The target is a DUF1871 family protein from Peribacillus: MAEDLYSQVQKLLENWDPFEVGADGYETEIAECMQAIYEVDSVEELSAKIINIYEFSFGEVIKIEDAKKIAAEILLLKEQSSCS

The starting design is a 93-residue minibinder: SPARRRELLQKKAAAEVFRQNLDRIERAAREAGIEDARSKFLRIAQERGRREAEEEARPLAEAQPDGSLSEAEREIYARVVLQVLLDAIEALQ

Predicted complex (target, then binder):
Amino acid sequence: MAEDLYSQVQKLLENWDPFEVGADGYETEIAECMQAIYEVDSVEELSAKIINIYEFSFGEVIKIEDAKKIAAEILLLKEQSSCS
Amino acid sequence: SPARRRELLQKKAAAEVFRQNLDRIERAAREAGIEDARSKFLRIAQERGRREAEEEARPLAEAQPDGSLSEAEREIYARVVLQVLLDAIEALQ
């Protein structure tokens, strides 16, 4: 059975672990990112939301290039799930 | 490092409490038919928190050149913002 979009994005973000707090340290941020992918459709907009989400939780700013890279990967997963 | 990891996770736990209160305000306001309540109450709480932090911390004389809050101001700001949100939740129930 194919994984749903949430599970795919969750695995991606857990493996990303940008602050090295461990894969299970991002459950809230992952949930908010899932909301964000249905609000925006561009790498620029999603990366900005990712930066804000993680900064709110951890007080640390993710570099824009790192946020854009992960945002692009998420949007590819979203496109693949809608094309099936 | 373990110490940095603990510090970051403590900040996340505090942020989670704040998120829960915003969600409660949004839910209560929606049940009362008030639109855009999350952003409206958050903006009001932040404006009051900043004003009171600047007024209460003024005797400490730690003005920041970039307009950011000092450590004393941040502590007062966080307390006031949380209290305004809790008062709003109670008023909406």
């Amino acid at each position: 059975m194919a994984e749903d979009l949430y599970s795919q994005v969750q695995k991606l973000l857990e493996n990303w672990d940008p602050f090295e707090v461990g894969a299970d340290g991002y459950e809230t941020e992952i949930a908010e990112c899932m909301q964000a992918i249905y609000e925006v459709d561009s790498v620029e907009e999603l990366s900005a939301k990712i930066i804000n989400i993680y900064e709110f939780s951890f007080g640390e700013v993710i570099k824009i290039e790192d946020a854009k890279k992960i945002a692009a990967e998420i949007l590819l997963l979203k496109e693949q799930s809608s094309c099936s | 490092s373990p110490a940095r990891r603990r510090e970051l996770l403590q900040k996340k736990a505090a942020a989670e409490v704040f998120r829960q209160n915003l969600d409660r305000i949004e839910r209560a306001a929606r049940e009362a038919g008030i639109e855009d309540a999350r952003s409206k109450f958050l903006r009001i709480a932040q404006e009051r928190g900043r004003r009171e932090a600047e007024e209460e911390a003024r005797p400490l004389a730690e003005a920041q050149p970039d307009g950011s809050l000092s450590e004393a101001e941040r502590e007062i700001y966080a307390r006031v913002v949380l209290q305004v949100l809790l008062d709003a939740i109670e008023a909406l129930q």

The site spans two stretches of the target, F19 to E32 and I53 to E60, each part helix and part loop. Glutamates lie among hydrophobic residues such as V21, F56 and F58. All structures and outcomes here are computed, and none has been tested experimentally. The starting design, which cannot be placed reliably on the target, is the first baseline.

## Mutant 1: R5E/L9F/K12R/R19K

With R5E/L9F/K12R/R19K, all in the binder's first helix, the mutant scores below the baseline. Neither design docks convincingly, so contacts offer no explanation.

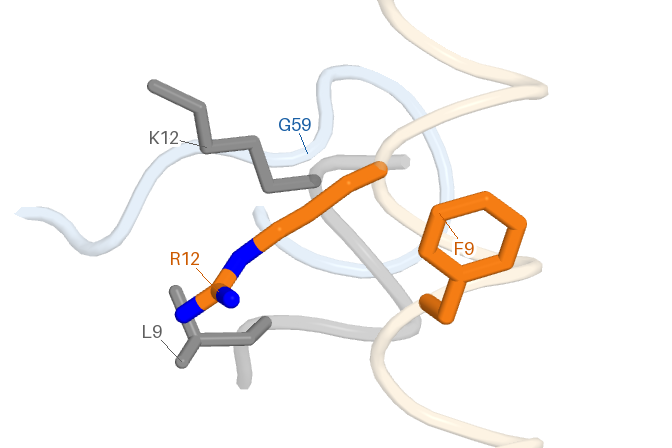
K12R and L9F with target G59, the old binder overlaid on the new pose; old side chains are gray, new ones orange and target residues blue. Throughout, dashed lines are the polar contacts of just the one model drawn; some don't hold up in repeat predictions, and the text doesn't count them.

## Mutant 2: R5E

R5E alone is also a poorer predicted binder. Adding negative charge may be unhelpful against an acidic target, but the pose remains too uncertain to tell.

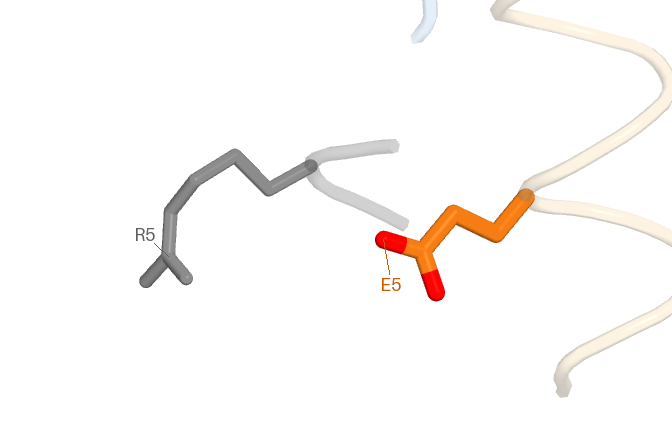
R5E, with the old binder overlaid on the new pose and no target residue near enough to draw.

## Mutant 3: K11A/R19L

K11A/R19L is predicted to bind more weakly. The first helix gives up two positive charges, and there is still no dependable interface to interpret.

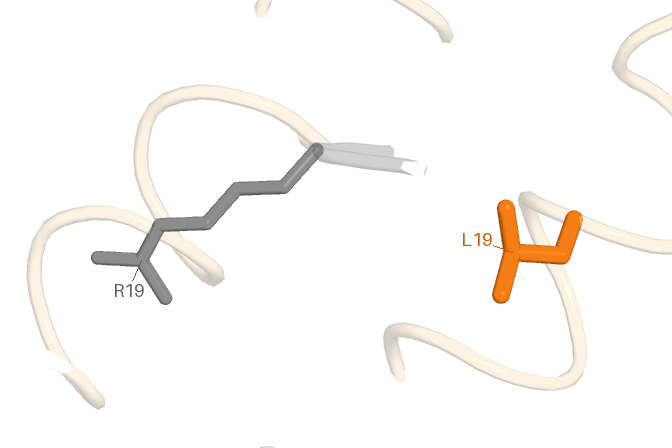
R19L, with the old binder overlaid on the new pose and no target residue in range.

## Mutant 4: R5L/K12W

R5L/K12W scores below the baseline. Hydrophobic side chains again replace basic ones in the first helix, and the binder's placement stays unresolved.

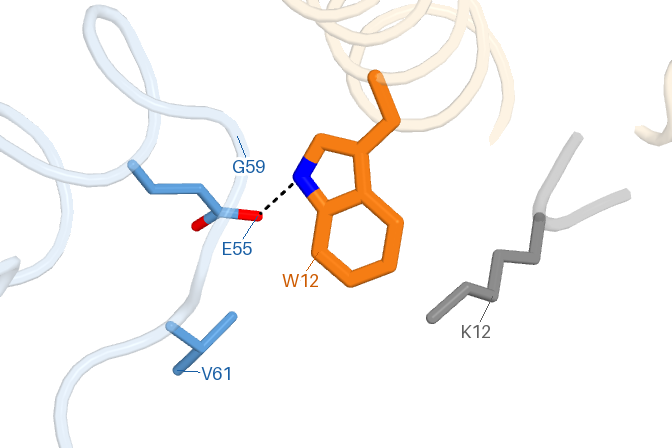
K12W with target E55, G59 and V61, the old binder overlaid on the new pose.

## Mutant 5: K11R/L42W

K11R/L42W is a far better predicted binder and becomes the baseline. A credible pose emerges. Binder R11 lies against target F58, hydrogen-bonds to its backbone and forms a salt bridge with target E60. From the second helix, binder W42 rests on target F56. Arginine's branched tip suits multiple polar partners, and tryptophan offers a broad face to an aromatic neighbor, but either swap or both could account for the gain.

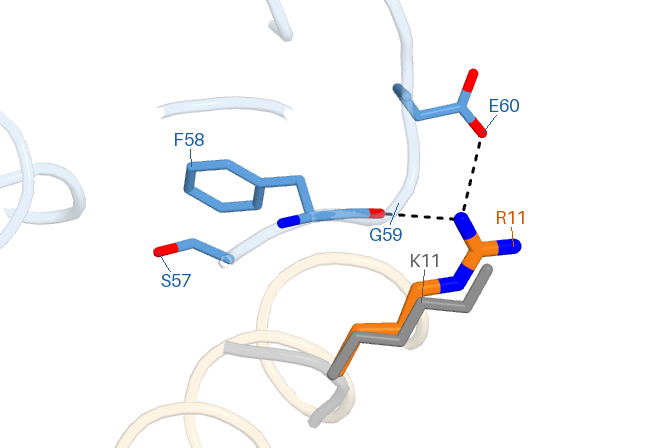
K11R with target S57, F58, G59 and E60.

## Mutant 6: R4M/L9F/R11T/F18L

R4M/L9F/R11T/F18L falls far below the baseline, and the pose becomes unreliable again. Before these first-helix swaps, binder R4 and R11 pair with target E60, while binder L9 and F18 touch target V21 and F56, respectively. Losing both arginines is a plausible cause, though the swaps cannot be separated.

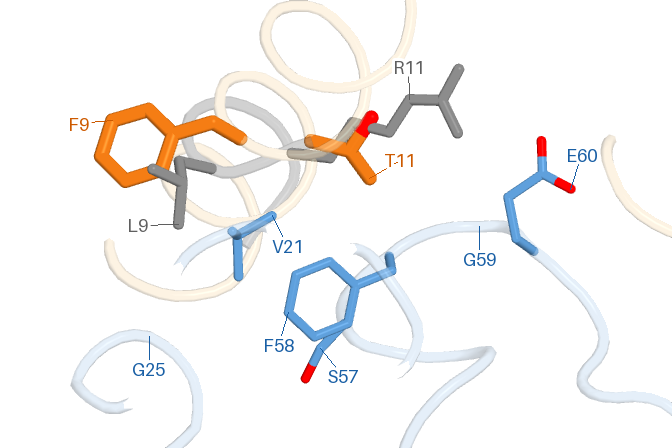
R11T and L9F with target V21, G25 and S57 through E60.

## Mutant 7: A57S

A57S, in the binder's second helix, is predicted to bind more tightly and is kept. Neither side chain makes lasting contact with the target, so the effect is presumably indirect. Elsewhere, binder K12 gains contact with target S57, and binder R38 meets target F56 as F18 and W42 lose their packing there.

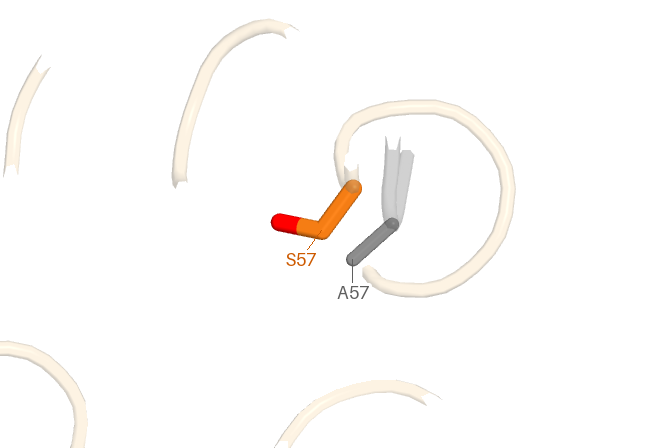
Binder swap A57S, with no target residue close enough to show.

## Mutant 8: A13L

A13L makes a much poorer predicted binder. This first-helix position has no stable target contact before or after. Binder F18 regains target F56, but binder K12 and R19 lose contacts with target S57, and R19 also leaves target T28. The added bulk may shift how the helix sits.

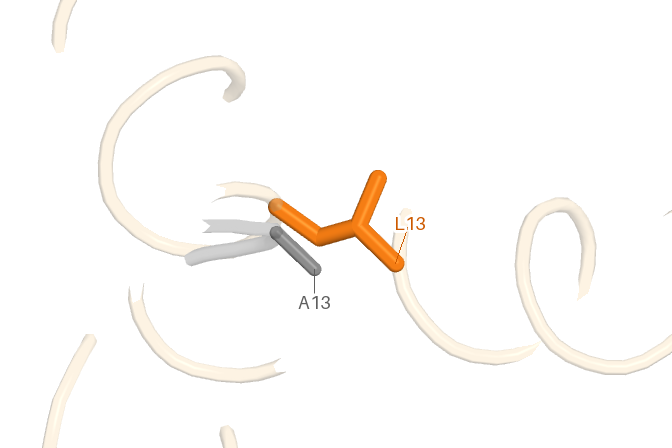
A13L, with no target residue nearby to draw.

## Mutant 9: K12R/F18V/E55K/E75R

K12R/F18V/E55K/E75R scores above the baseline and replaces it. Like the lysine before it, binder R12 hydrogen-bonds to the backbones of target G25 and S57, lies against E29, S57 and F58, and pairs with E29. It gives up a salt bridge to target E27 and adds a hydrogen bond to T28.

Binder V18 nestles against target F56, which F18 only grazes. Binder W42 returns to F56 and bonds to its backbone, while binder R19 gains packing on target E32. E55K and E75R, in the second and third helices, make no persistent contact, though their positive charge may suit the acidic target. No single swap can be credited.

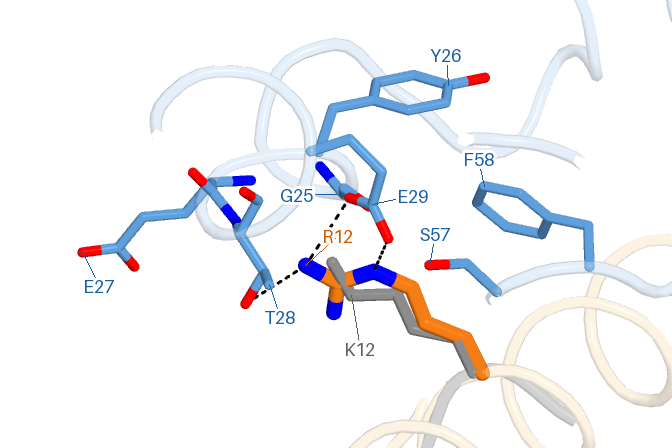
K12R with target G25 through E29, S57 and F58.

## Mutant 10: R5F/E16K

Binding is predicted to be much weaker with R5F/E16K. Binder F5 still touches target V21, but its ring cannot make arginine's hydrogen bond to that backbone. Binder K16 loses the packing and hydrogen bond that E16 makes with target T28, and binder W42 loses its bond to target F56. Positive charge apparently does not suit every position, although either swap could be responsible.

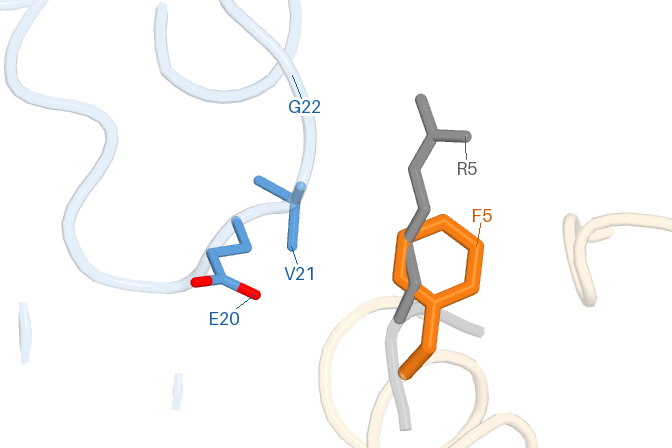
R5F with target E20, V21 and G22.

## Mutant 11: R11Q

R11Q is a poorer predicted binder. Glutamine stays against target F58 but loses the backbone hydrogen bond and the salt bridge to target E60, which binder L8 also stops touching. This lone swap suggests that arginine's reach and charge matter beyond its packing.

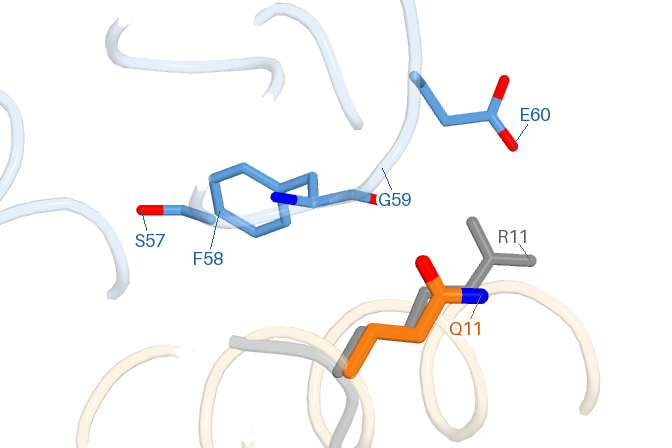
R11Q with target S57, F58, G59 and E60.

## Mutant 12: R4K/R38L

R4K/R38L scores far below the baseline. Binder K4 preserves the salt bridge to target E60, whereas L38, in the second helix, loses the contact that R38 makes with target F56. Binder R5 shifts its backbone bond from target V21 to E20, binder E16 loses its bond to target T28, and binder R19 loses packing on target E32. The contacts cast suspicion on R38L without clearing R4K.

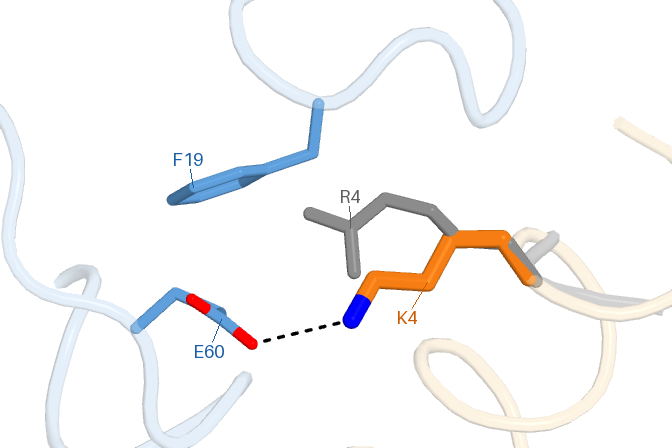
R4K with target F19 and E60.

## Mutant 13: R11I/R19P

R11I/R19P is predicted to bind far more weakly, with no trustworthy pose. Isoleucine cannot supply R11's polar bonds. Proline tends to disrupt a helix, and it removes binder R19, which lies across target T28, E32 and F56, pairs with E32 and hydrogen-bonds to S57. Both swaps may contribute.

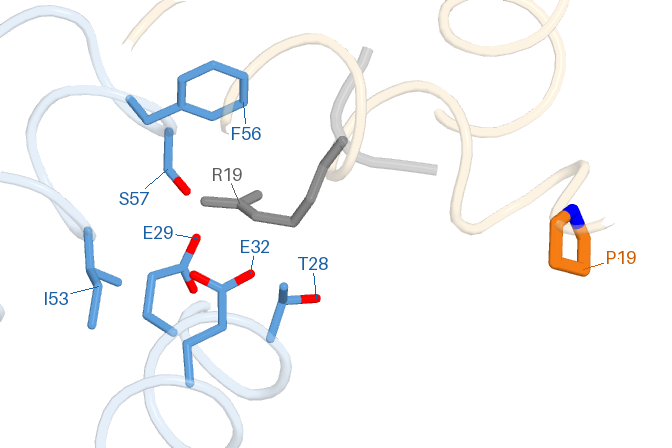
R19P overlaid on the earlier pose, with target T28, E29, E32, I53, F56 and S57.

## Mutant 14: L8I

The conservative swap L8I scores below the baseline. In the first helix, binder L8 fits against target F19, V21, F58 and E60. Isoleucine keeps the hydrophobic partners but loses E60, and binder R12 loses packing on target E29. Side-chain shape seems to matter even at equal size.

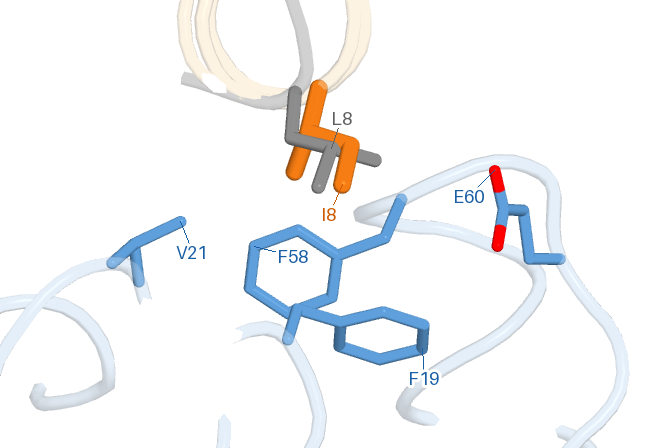
L8I with target F19, V21, F58 and E60.

## Mutant 15: R11N/R19Q

A far poorer predicted binder results from R11N/R19Q. Binder N11 retains the packing and backbone bond at target F58. Binder Q19 touches target F56 and hydrogen-bonds to E32, but leaves T28 and S57. The salt bridges from these positions to E60 and E32 vanish, suggesting that neutral amides are inadequate substitutes.

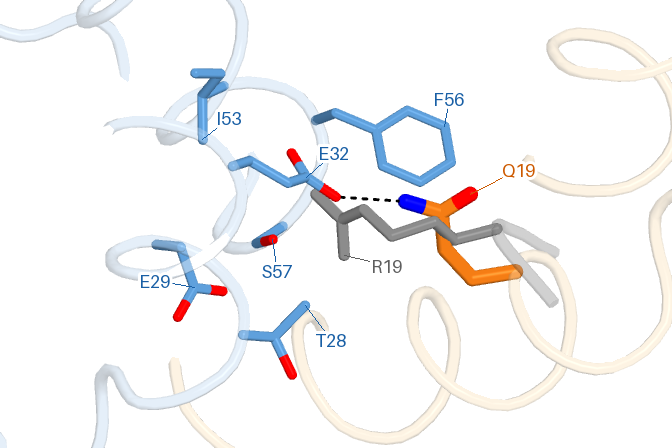
R19Q with target T28, E29, E32, I53, F56 and S57.

## Mutant 16: R4H

R4H by itself scores far below the baseline. Histidine, shorter and mostly neutral, makes a hydrogen bond to target E60 in place of the salt bridge. Binder R19 gains a bridge to target E29, but binder R5 loses its bond to target V21 and binder W42 leaves target F56. R4 may therefore help hold the wider interface in position.

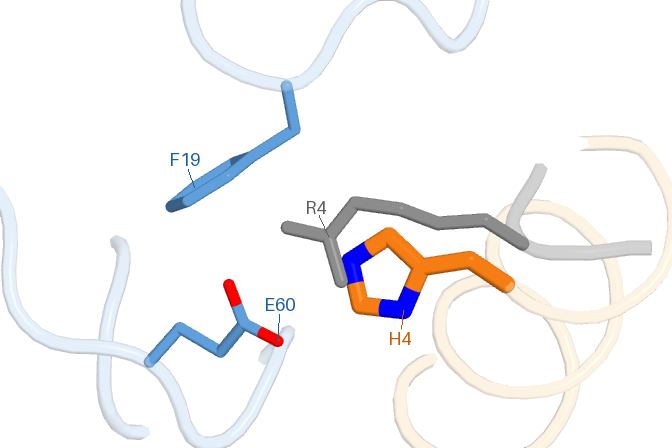
R4H with target F19 and E60.

## Mutant 17: L8F

L8F is predicted to bind more weakly. The ring reaches all of leucine's partners, yet binder R12 loses its bond to target T28, binder R38 leaves target F56, and binder W42 loses its backbone bond there. As with isoleucine, a different shape at position 8 appears to disturb contacts elsewhere.

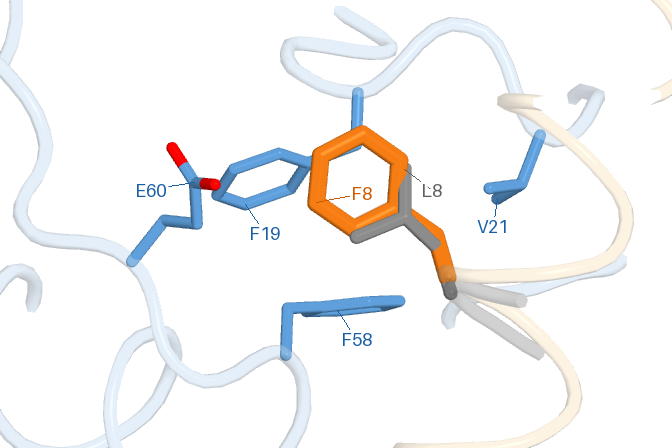
L8F with target F19, V21, F58 and E60.

## Mutant 18: R4Y/L8N/R19A/R38W

R4Y/L8N/R19A/R38W is a much poorer predicted binder and no longer docks convincingly. The swaps remove the binder arginines that meet target E60, E32 and F56, and put a polar amide where leucine fits the hydrophobic patch. Their individual costs are unknown.

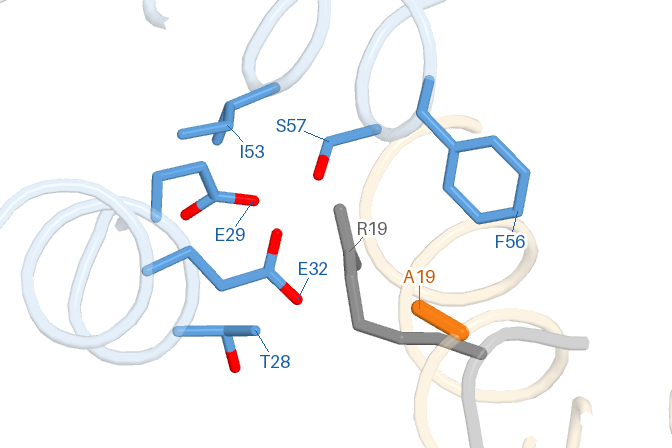
R19A overlaid on the earlier pose, with target T28, E29, E32, I53, F56 and S57.

## What the target favors

The best design is mutant 9, which carries K11R/K12R/F18V/L42W/E55K/A57S/E75R. It scores far above the start and has a confidently predicted interface.

Its sequence is: SPARRRELLQRRAAAEVVRQNLDRIERAAREAGIEDARSKFWRIAQERGRREAEKESRPLAEAQPDGSLSEAERRIYARVVLQVLLDAIEALQ

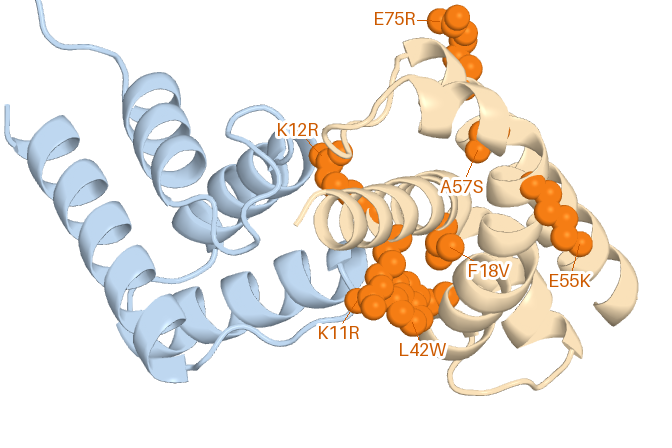
The final complex, with the target pale blue, the binder pale orange and side chains that differ from the start as orange spheres.

The predictions favor a first helix whose long, positive side chains pair with the target's glutamates: R4 and R11 with E60, R12 with E29, and R19 with E32. Single swaps support arginine at positions 4 and 11, while the evidence at 12 and 19 comes only from combinations. Hydrogen bonds from binder R5 to the target V21 backbone and from binder E16 to target T28 complete the polar network.

Hydrophobic fit accompanies charge. Binder position 8 favors leucine over isoleucine or phenylalanine against target F19, V21 and F58, with binder L9 also covering V21. Target F56 is surrounded by binder A15, V18 and R19, joined by R38 and W42 from the second helix. Away from direct contact, serine is preferred to alanine at binder position 57.

The predictions argue against neutral replacements for the interface arginines, extra bulk at positions 8 and 13, and combinations that strip contacts from target T28 or F56.